# Nanobody mutations at the interface with a phenylalanine--tRNA ligase B5 domain

The target was the B5 domain of the phenylalanine--tRNA ligase beta subunit from *Thermotoga maritima*.

Target sequence: IEPKKVMLRKARIEKILGTKVEEPGDILRRLEFQVEDRGDSYEVLVPTFRPDVEREIDLIEEIGRIYGYEKVES

Starting nanobody (numbered sequentially, not by an antibody scheme): QVQLVESGGGLVQPGGSLRLSCAASGSLGRRVLVGWYRQAPGEQRESVASMNMFGFENYADSVKGRFTISRDNAKNTVALQMNSLKPEDTAVYYCHAIVIGYDDDEEYWGQGTQVTVSS

Predicted complex (target, then binder):
Amino acid sequence: IEPKKVMLRKARIEKILGTKVEEPGDILRRLEFQVEDRGDSYEVLVPTFRPDVEREIDLIEEIGRIYGYEKVES
Amino acid sequence: QVQLVESGGGLVQPGGSLRLSCAASGSLGRRVLVGWYRQAPGEQRESVASMNMFGFENYADSVKGRFTISRDNAKNTVALQMNSLKPEDTAVYYCHAIVIGYDDDEEYWGQGTQVTVSS
């Protein structure tokens, strides 16, 4: 079984989440994704233990979930 | 196709309150960003408030503490509670939604509702 490769557009992250996310690649790396910065996009290799992550939107959801917990303001 | 229809605009005195409502013609689904924009004459349209698919809210600095966005999934509505209104809040307010697909997103705008804050 080989890791899936998913392209992630940087502009789409902010558009969909409605907020700027500092260092979204680092969020994914902490979740054990391999991330290469291609300028306007990231090239992401999905760990084989994450068969639930197949598409760009799945990555954006992971970013948004983690970022939201870390940036909760009272 | 989704239609967004705003209501609740009007004329109000400074310090007053208004509640805007936006009805969607169909379910927006789970993967959605909803929000409110406003545009004063001669100005560019600016974001006022938004709520993402996780329920996290964002507000323009000029309205923080005075405006609150909310969503009622059962009624397919998005609301904006506007308190402590100031003349600078005078604008046309637009309901906004981005329905998120796999590769493409569909963006929808309401027709706008006028809010006027004046003595």
């Amino acid at each position: 079984i080989e890791p899936k490769k998913v392209m992630l557009r940087k502009a789409r992250i902010e558009k969909i989440l409605g907020t700027k996310v500092e260092e979204p690649g680092d969020i994914l790396r902490r979740l054990e994704f391999q991330v290469e910065d291609r300028g306007d996009s990231y090239e992401v290799l999905v760990p084989t233990f994450r068969p639930d992550v197949e598409r760009e939107i799945d990555l954006i959801e992971e970013i948004g979930r983690i970022y939201g917990y870390e940036k909760v303001e009272s | 196709q989704v239609q967004l229809v705003e209501s609740g605009g009007g004329l109000v005195q400074p310090g007053g309150s208004l509640r805007l409502s936006c009805a969607a013609s169909g379910s927006l689904g789970r993967r959605v960003l909803v929000g409110w924009y406003r545009q004063a004459p001669g100005e560019q349209r600016e974001s006022v408030a938004s709520m993402n698919m996780f329920g996290f809210e964002n507000y323009a600095d000029s309205v923080k503490g005075r405006f609150t966005i909310s969503r009622d999934n059962a009624k397919n509505t998005v609301a904006l509670q506007m308190n402590s209104l100031k003349p600078e809040d005078t604008a046309v307010y637009y309901c906004h939604a981005i329905v998120i697909g796999y590769d493409d997103d569909e963006e929808y705008w309401g027709q706008g509702t006028q809010v006027t804050v004046s003595s």

All complexes were computed models, and the binding outcomes drawn from them were predicted rather than measured.

## The CDR2 face and its neighbours

The first variant was p.Leu33Tyr + p.Phe54Leu + p.Phe56Met + p.Asp104Tyr. In the starting binder, Leu33 lay against target Gly18, Phe54 against target Glu61, Gly64 and Arg65, and Phe56 against target Gly68, while Asp104 grazed target Arg12. Predicted affinity fell sharply, and the starting design remained the current lead. The variant could not be placed reliably on the target, so no contacts were available to explain the loss.

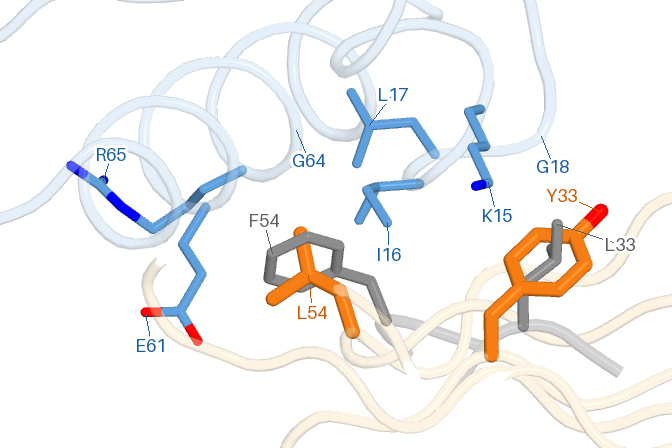
Mutations p.Phe54Leu + p.Leu33Tyr with target Gly18, Glu61, Gly64 and Arg65; old side chains are gray, new ones orange and target residues blue. These views use one predicted model apiece and draw its polar contacts as dashes; the description keeps to bonds found in a majority of the models.

In p.Ser50Leu + p.Ile100Val, the original serine only brushed target Gly18, and the CDR3 isoleucine rested on target Ile16 and Ile57. Predicted affinity rose, and both mutations were carried forward. Leu50 packed against target Gly18, Val100 kept the isoleucine's partners, and binder Asp105 gained contact with target Ile16. Glycine leaves its backbone exposed, and leucine may have covered that surface better than serine.

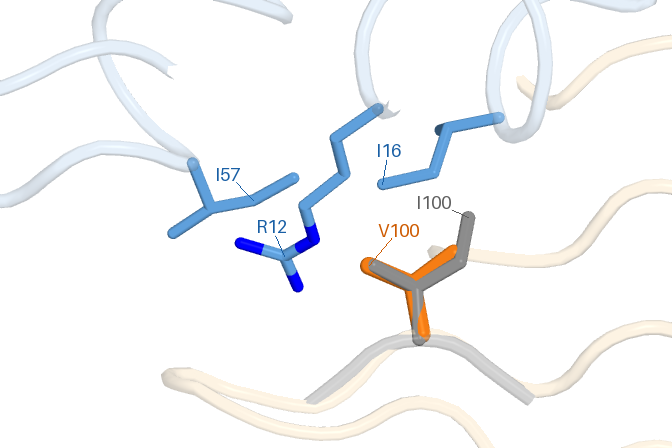
Mutation p.Ile100Val with target Arg12, Ile16 and Ile57.

Next, p.Phe56Met + p.Asn58Thr replaced a CDR2 ring lying on target Gly68 and Val72 and an asparagine at the fringe of target Gly18 and Thr19. Predicted affinity was higher, making this variant the current lead. Met56 settled against target Thr19 and Tyr67, whereas Thr58 stayed peripheral. The flexible methionine may have fitted this surface better, although neither mutation was tested alone.

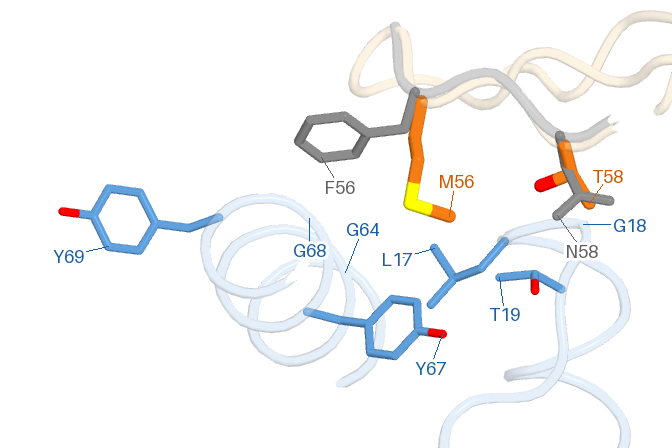
Mutations p.Phe56Met + p.Asn58Thr with target Gly18, Thr19, Tyr67 and Gly68.

Variant p.Leu50Ser + p.Phe54Ile removed the leucine covering target Gly18 and the ring spanning target Leu17, Glu61, Gly64 and Arg65. Predicted affinity was essentially unchanged, and the current lead was kept. Ser50 hardly reached target Gly18, and Ile54 contacted only target Gly64. The contacts did not explain why this reduced packing was tolerated.

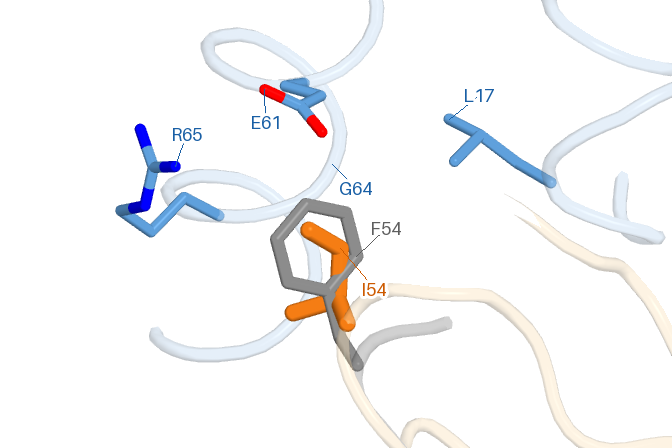
Mutation p.Phe54Ile with target Leu17, Glu61, Gly64 and Arg65.

The same ring was replaced in p.Phe54Ile + p.Tyr102Val, along with a CDR3 tyrosine that leaned on target Arg55 and made a backbone hydrogen bond to target Arg12. Predicted affinity held level, and neither mutation was adopted. Ile54 again touched only target Gly64, and Val102 kept the packing but not the hydrogen bond. Binder Met53 gained contact with target Ile16 and Ile57, perhaps offsetting the losses.

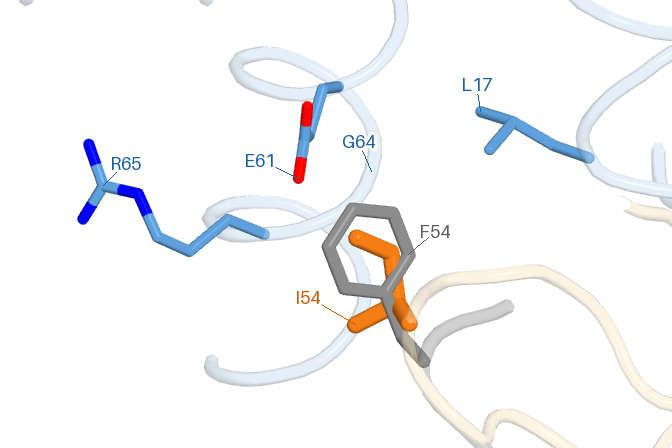
Mutation p.Phe54Ile beside target Leu17, Glu61, Gly64 and Arg65.

## The charged contacts of CDR1 and CDR3

Variant p.Val32Asn + p.Tyr102Val changed that tyrosine together with a CDR1 valine that had no stable target contact. With predicted affinity about the same, the current lead stood. Asn32 also lacked a steady partner, and Val102 kept the backbone bond to target Arg12 but left target Arg55. Binder Arg31 added packing against target Glu61, while binder Thr58 contacted target Thr19 and bonded to the backbone of target Gly18. The tyrosine ring appeared dispensable.

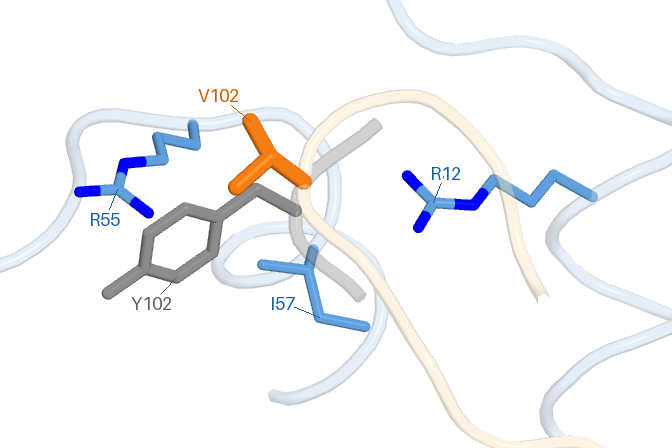
Mutation p.Tyr102Val with target Arg12, Arg55 and Ile57.

In p.Arg31His + p.Ile98Glu, the outgoing arginine lay on target Ile57 and formed salt bridges with target Asp58 and Glu61, and the isoleucine rested on target Lys15. Predicted affinity was much lower than for the current lead. His31 kept the packing without the bridges, while Glu98 gained a salt bridge to target Lys15. Binder Leu50 lost its packing and binder Tyr102 its backbone bond. The new ion pair probably could not repay the loss of arginine, since histidine is shorter and mostly neutral.

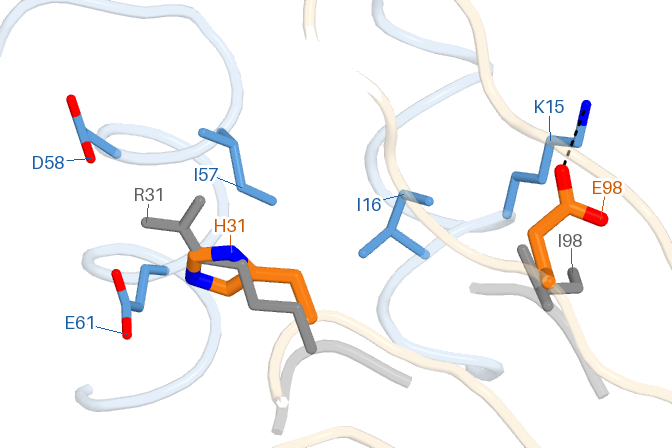
Mutations p.Arg31His + p.Ile98Glu with target Lys15, Ile57, Asp58 and Glu61.

Variant p.Tyr102Asn + p.Asp105Asn altered the tyrosine beside target Arg12 and Arg55 and an aspartate that bridged to target Arg12 and Lys15. Predicted affinity fell. Asn102 retained only the packing against target Arg55, and Asn105 offered a hydrogen bond to target Arg12 in place of the salt bridges. Because other variants tolerated losing the tyrosine, the missing negative charge was the likelier cause.

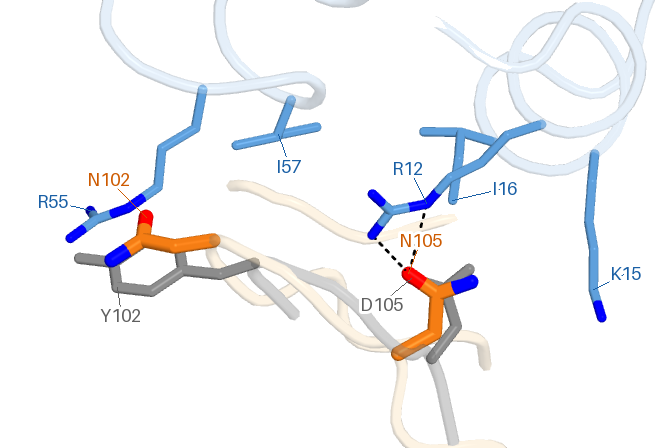
Mutations p.Tyr102Asn + p.Asp105Asn with target Arg12, Lys15 and Arg55.

Variant p.Met53Lys + p.Phe54Leu + p.Gly101Asp + p.Glu107Trp spanned CDR2 and CDR3. Met53 and Phe54 had both lain against the target helix bearing Glu61, Gly101 had made a backbone hydrogen bond to target Arg12, and Glu107 had paired with target Lys15. Predicted affinity fell steeply, and no dependable binding geometry emerged. Adding charge at a packing site and removing a salt bridge were plausible costs, but could not be separated from the other changes.

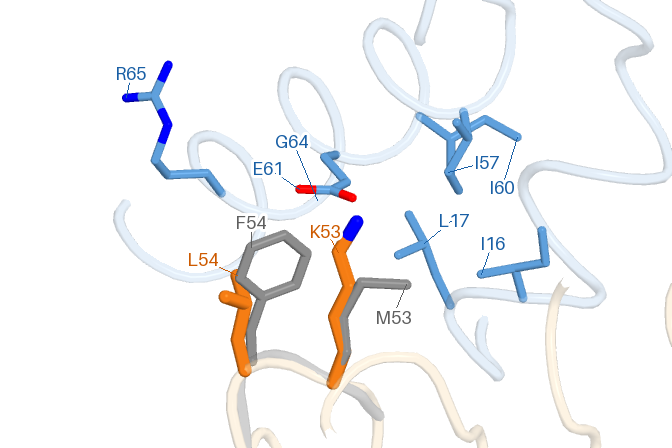
Mutations p.Phe54Leu + p.Met53Lys, with the variant laid onto the earlier design's pose, near target Ile57, Ile60, Glu61 and Arg65.

In p.Arg31Lys + p.Ile98Leu + p.Tyr102Arg + p.Asp103Asn, the replaced residues had engaged, respectively, target Ile57, Asp58 and Glu61; target Lys15; target Arg12 and Arg55; and target Arg9, by a backbone bond. Predicted affinity was comparable to that of the current lead, which was retained. Lys31 bridged to target Glu61, Leu98 reached target Lys15 and Ile16, and Asn103 kept the backbone bond. Arg102 packed against target Arg55 despite their like charges. Conserving the charge at binder position 31 and the aliphatic character at 98 probably helped.

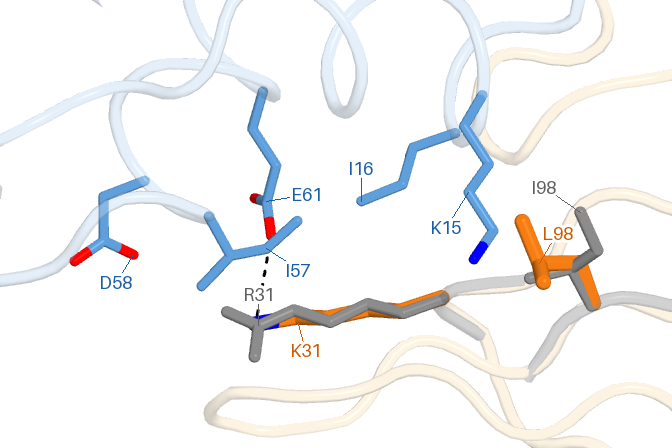
Mutations p.Arg31Lys + p.Ile98Leu with target Lys15, Ile16, Asp58 and Glu61.

## The target's Gly18 loop and nearby helices

Variant p.Leu33Gln + p.Phe54Gly changed the leucine on target Gly18 and the ring over target Leu17, Glu61, Gly64 and Arg65. A large fall in predicted affinity followed, and the modelled placement was too uncertain to assign contacts. A polar amide at one site and no side chain at the other presumably removed too much nonpolar surface.

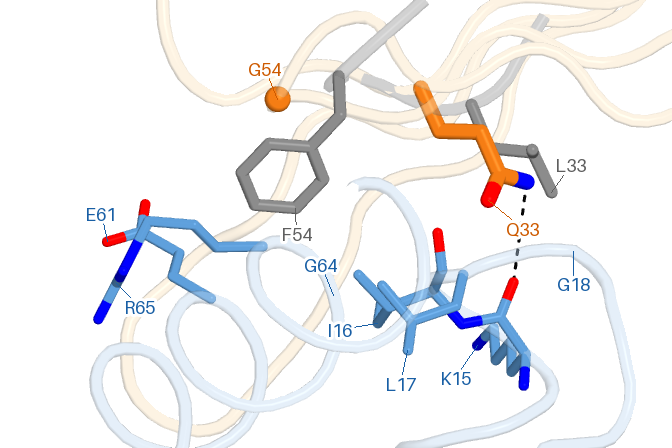
Mutations p.Leu33Gln + p.Phe54Gly with target Leu17, Gly18, Glu61 and Gly64.

In p.Leu33Ile + p.Asp103Arg, the same leucine was exchanged along with the aspartate whose backbone bonded to target Arg9. Predicted affinity was far lower. Ile33 contacted target Ile16 instead of Gly18, and Arg103 preserved the backbone bond. Binder Phe54 lost target Arg65, and binder Met56 lost target Thr19. Isoleucine branches closer to the backbone than leucine and may have unsettled the fit, though a positive charge near target Arg9 could also have contributed.

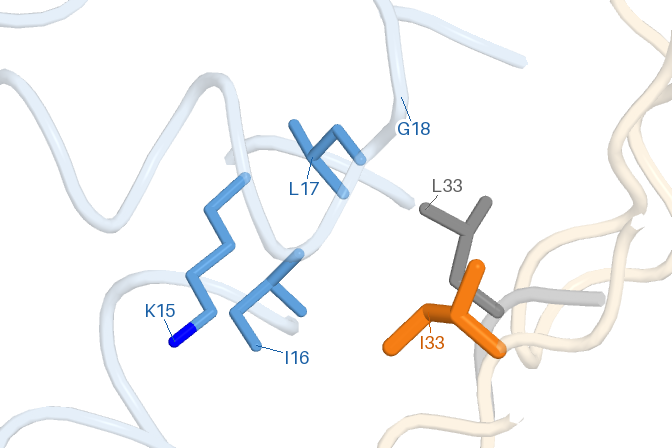
Mutation p.Leu33Ile with target Lys15, Ile16, Leu17 and Gly18.

Variant p.Met53His + p.Ile98Glu + p.Tyr102Arg + p.Asp105Trp replaced side chains resting on target Glu61, Lys15 and Arg55, respectively, and the aspartate paired with target Arg12 and Lys15. Predicted affinity fell markedly, and the binder shifted on the target. His53 hydrogen-bonded to target Glu61, Glu98 bridged to target Arg12 and Lys15, Arg102 made a backbone bond to target Arg55, and Trp105 covered target Arg12, Ile16 and Ile57. However, binder Leu33 and Leu50 left target Gly18, and binder Arg31 approached the like charge of target Arg55. The new contacts apparently did not compensate for the displaced ones.

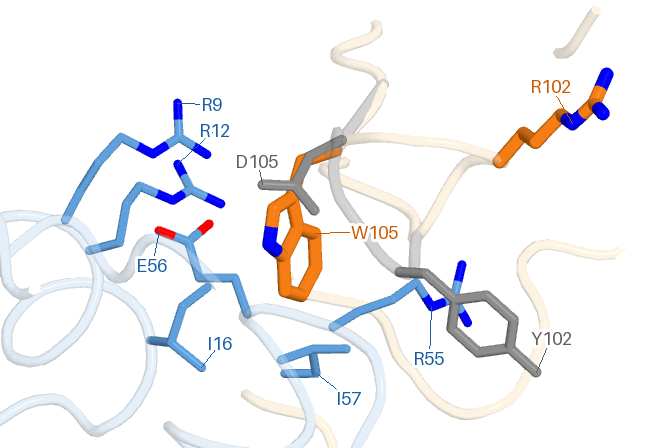
Mutations p.Asp105Trp + p.Tyr102Arg, with the old binder laid onto the new pose, near target Arg12, Ile16, Arg55 and Ile57.

With p.Arg31Ile + p.Phe54Met, the binder exchanged the arginine paired with target Asp58 and Glu61 and the ring lying further along that helix. The result was a much lower predicted affinity. Met54 still covered target Glu61, Gly64 and Arg65, but Ile31 found no stable partner. Binder Val32 took over from Val100 against target Ile16, and the CDR3 backbone bonds to target Arg12 disappeared. Loss of the salt bridges seemed the most likely explanation.

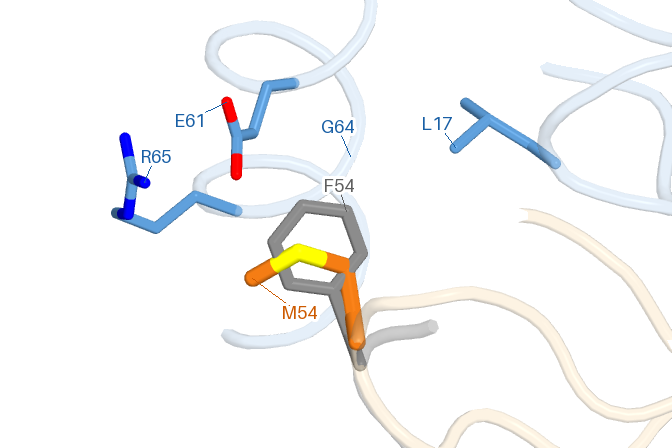
Mutation p.Phe54Met with target Leu17, Glu61, Gly64 and Arg65.

Variant p.Arg30Lys + p.Leu50Ile + p.Phe54Asn + p.Gly101Thr involved, in order, a salt bridge to target Glu61, packing at target Gly18, packing around target Gly64 and a backbone bond to target Arg12. Predicted affinity fell far below that of the current lead. Ile50 and Thr101 preserved their predecessors' contacts, but Lys30 had no lasting partner and Asn54 touched only target Gly64. Binder Leu33 moved from target Gly18 to Ile16 and Leu17. The lost bridge and a polar residue at a packing site may both have mattered.

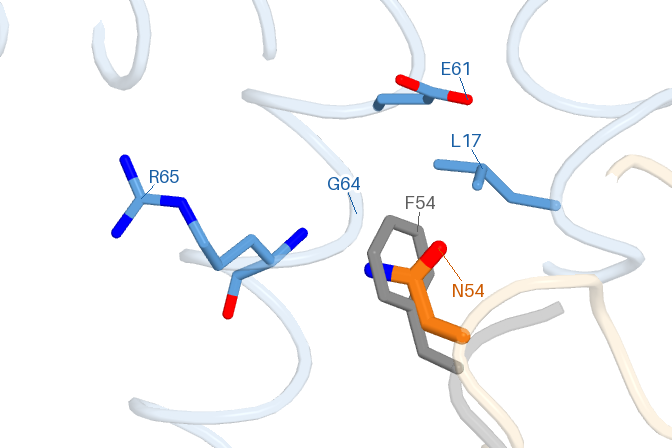
Mutation p.Phe54Asn with target Leu17, Glu61, Gly64 and Arg65.

## The surface around target Ile16 and Ile57 and its margins

In p.Arg31Tyr + p.Ile98Tyr, aromatic residues replaced the arginine contacting target Ile57, Asp58 and Glu61 and the isoleucine on target Lys15. Predicted affinity was lower. Tyr31 lay on target Ile57 and hydrogen-bonded to target Glu61, while Tyr98 covered target Lys15 and Ile16. Binder Leu50 lost its packing, and binder Gly101 and Tyr102 lost their bonds to target Arg12. A neutral hydrogen bond was probably an incomplete substitute for the salt bridges.

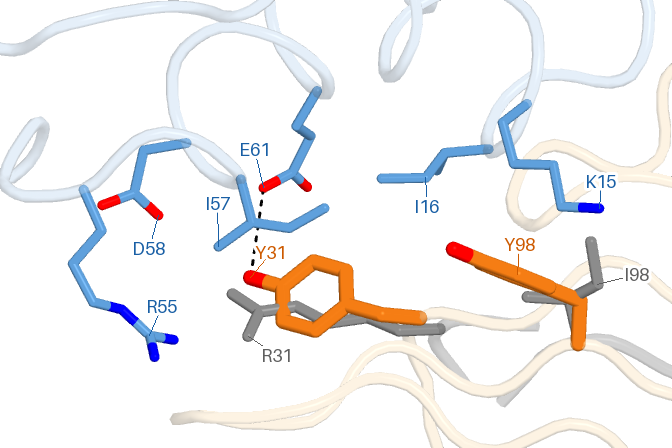
Mutations p.Arg31Tyr + p.Ile98Tyr with target Lys15, Ile16, Ile57, Asp58 and Glu61.

Variant p.Val100Ile + p.Asp103Gln changed the valine on target Ile16 and Ile57 and the aspartate with a backbone bond to target Arg9. Predicted affinity fell, yet both new residues kept the same partners, so the contacts offered no explanation. Together with the earlier gain that accompanied Val100, this suggested a preference for the smaller side chain, although neither comparison isolated it.

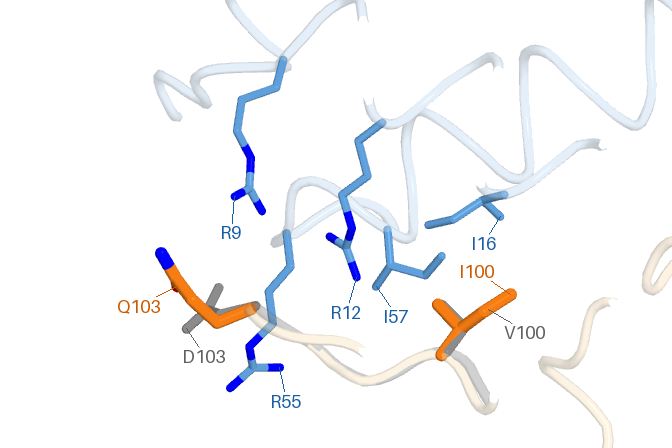
Mutations p.Val100Ile + p.Asp103Gln with target Arg9, Ile16 and Ile57.

Both leucines covering target Gly18 were replaced in p.Leu33Ser + p.Leu50Ala. Predicted affinity fell sharply. Ser33 hydrogen-bonded to the backbone of target Ile16, and Ala50 made no persistent contact. Binder Arg30, Phe54 and Met56 lost target Glu61, Arg65 and Thr19, respectively. Since a small residue had been tolerated at binder position 50, the loss of Leu33 was the more probable cause.

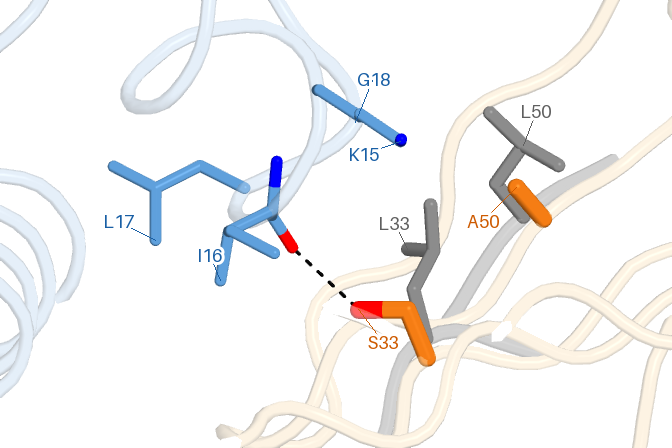
Mutations p.Leu33Ser + p.Leu50Ala with target Lys15, Ile16, Leu17 and Gly18.

Variant p.Val32Asn + p.Phe54Ile + p.Tyr102His + p.Asp103Gly touched every CDR. Val32 had lacked a steady partner, Phe54 had covered target Leu17, Glu61, Gly64 and Arg65, Tyr102 had engaged target Arg12 and Arg55, and Asp103 had bonded to target Arg9. Predicted affinity rose, and the variant became the current lead. Ile54 packed against target Gly64 and Arg65, His102 skimmed target Arg55, and Asn32 and Gly103 had no stable contacts. Binder Met53 gained target Ile60, and binder Met56 traded target Thr19 for Gly68, while binder Gly101 lost its bond to target Arg12 and binder Asp105 its bridge to target Lys15. Closer seating of CDR2 may have outweighed the CDR3 losses, but no single mutation could be credited.

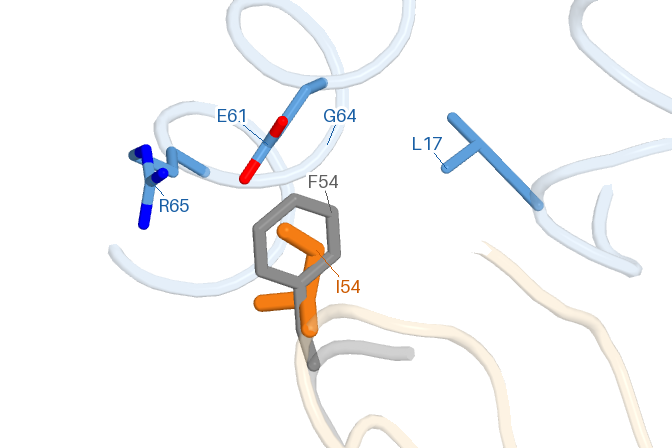
Mutation p.Phe54Ile near target Leu17, Glu61, Gly64 and Arg65.

## The interface as a whole

That variant was the best design overall, with a confidently modelled interface and a predicted affinity far higher than that of the starting nanobody. It carried p.Val32Asn + p.Ser50Leu + p.Phe54Ile + p.Phe56Met + p.Asn58Thr + p.Ile100Val + p.Tyr102His + p.Asp103Gly.

Final sequence: QVQLVESGGGLVQPGGSLRLSCAASGSLGRRNLVGWYRQAPGEQRESVALMNMIGMETYADSVKGRFTISRDNAKNTVALQMNSLKPEDTAVYYCHAIVVGHGDDEEYWGQGTQVTVSS

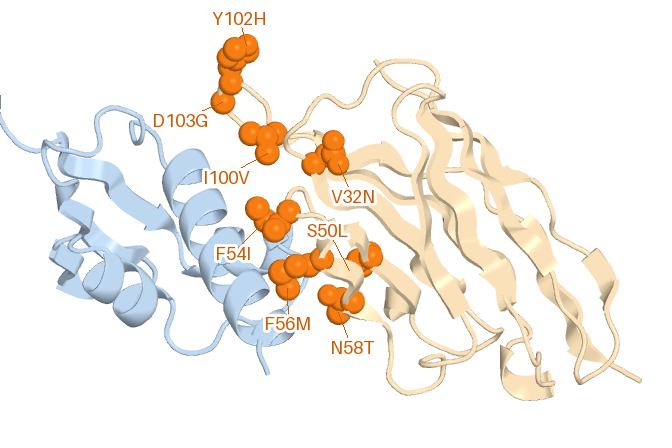
The whole final complex, with the target pale blue, the binder pale orange and side chains that differ from the start as orange spheres.

The predictions favored a binder with complementary charges around closely fitted nonpolar side chains, although each positional preference was inferred from combined mutations. Target Asp58 and Glu61 called for positive charge, supplied by binder Arg30 and Arg31. Lysine was tolerated at position 31 but did not hold the bridge at 30. Target Arg12 and Lys15 called for acidic partners, supplied by binder Asp105 and Glu107.

The favored packing placed binder Leu33 on target Gly18, supported by the less critical Leu50, with binder Asn52 hydrogen-bonded to the backbone of target Leu17. Binder Met53, Ile54 and Met56 covered the target's helical surface from Ile57 to Gly68. Modest aliphatic residues suited binder positions 98 and 100, against target Lys15 and Ile57, while binder positions 32, 102 and 103 accepted varied chemistry.

The predictions disfavored variants that replaced binder Leu33, even with isoleucine, removed the charge at position 31 or 105, or put glutamate at 98. At binder position 54, isoleucine was the only replacement for phenylalanine seen without a fall in predicted affinity. New contacts did not appear worth gaining if they displaced binder Leu33 from target Gly18 or cost CDR1 its salt bridges.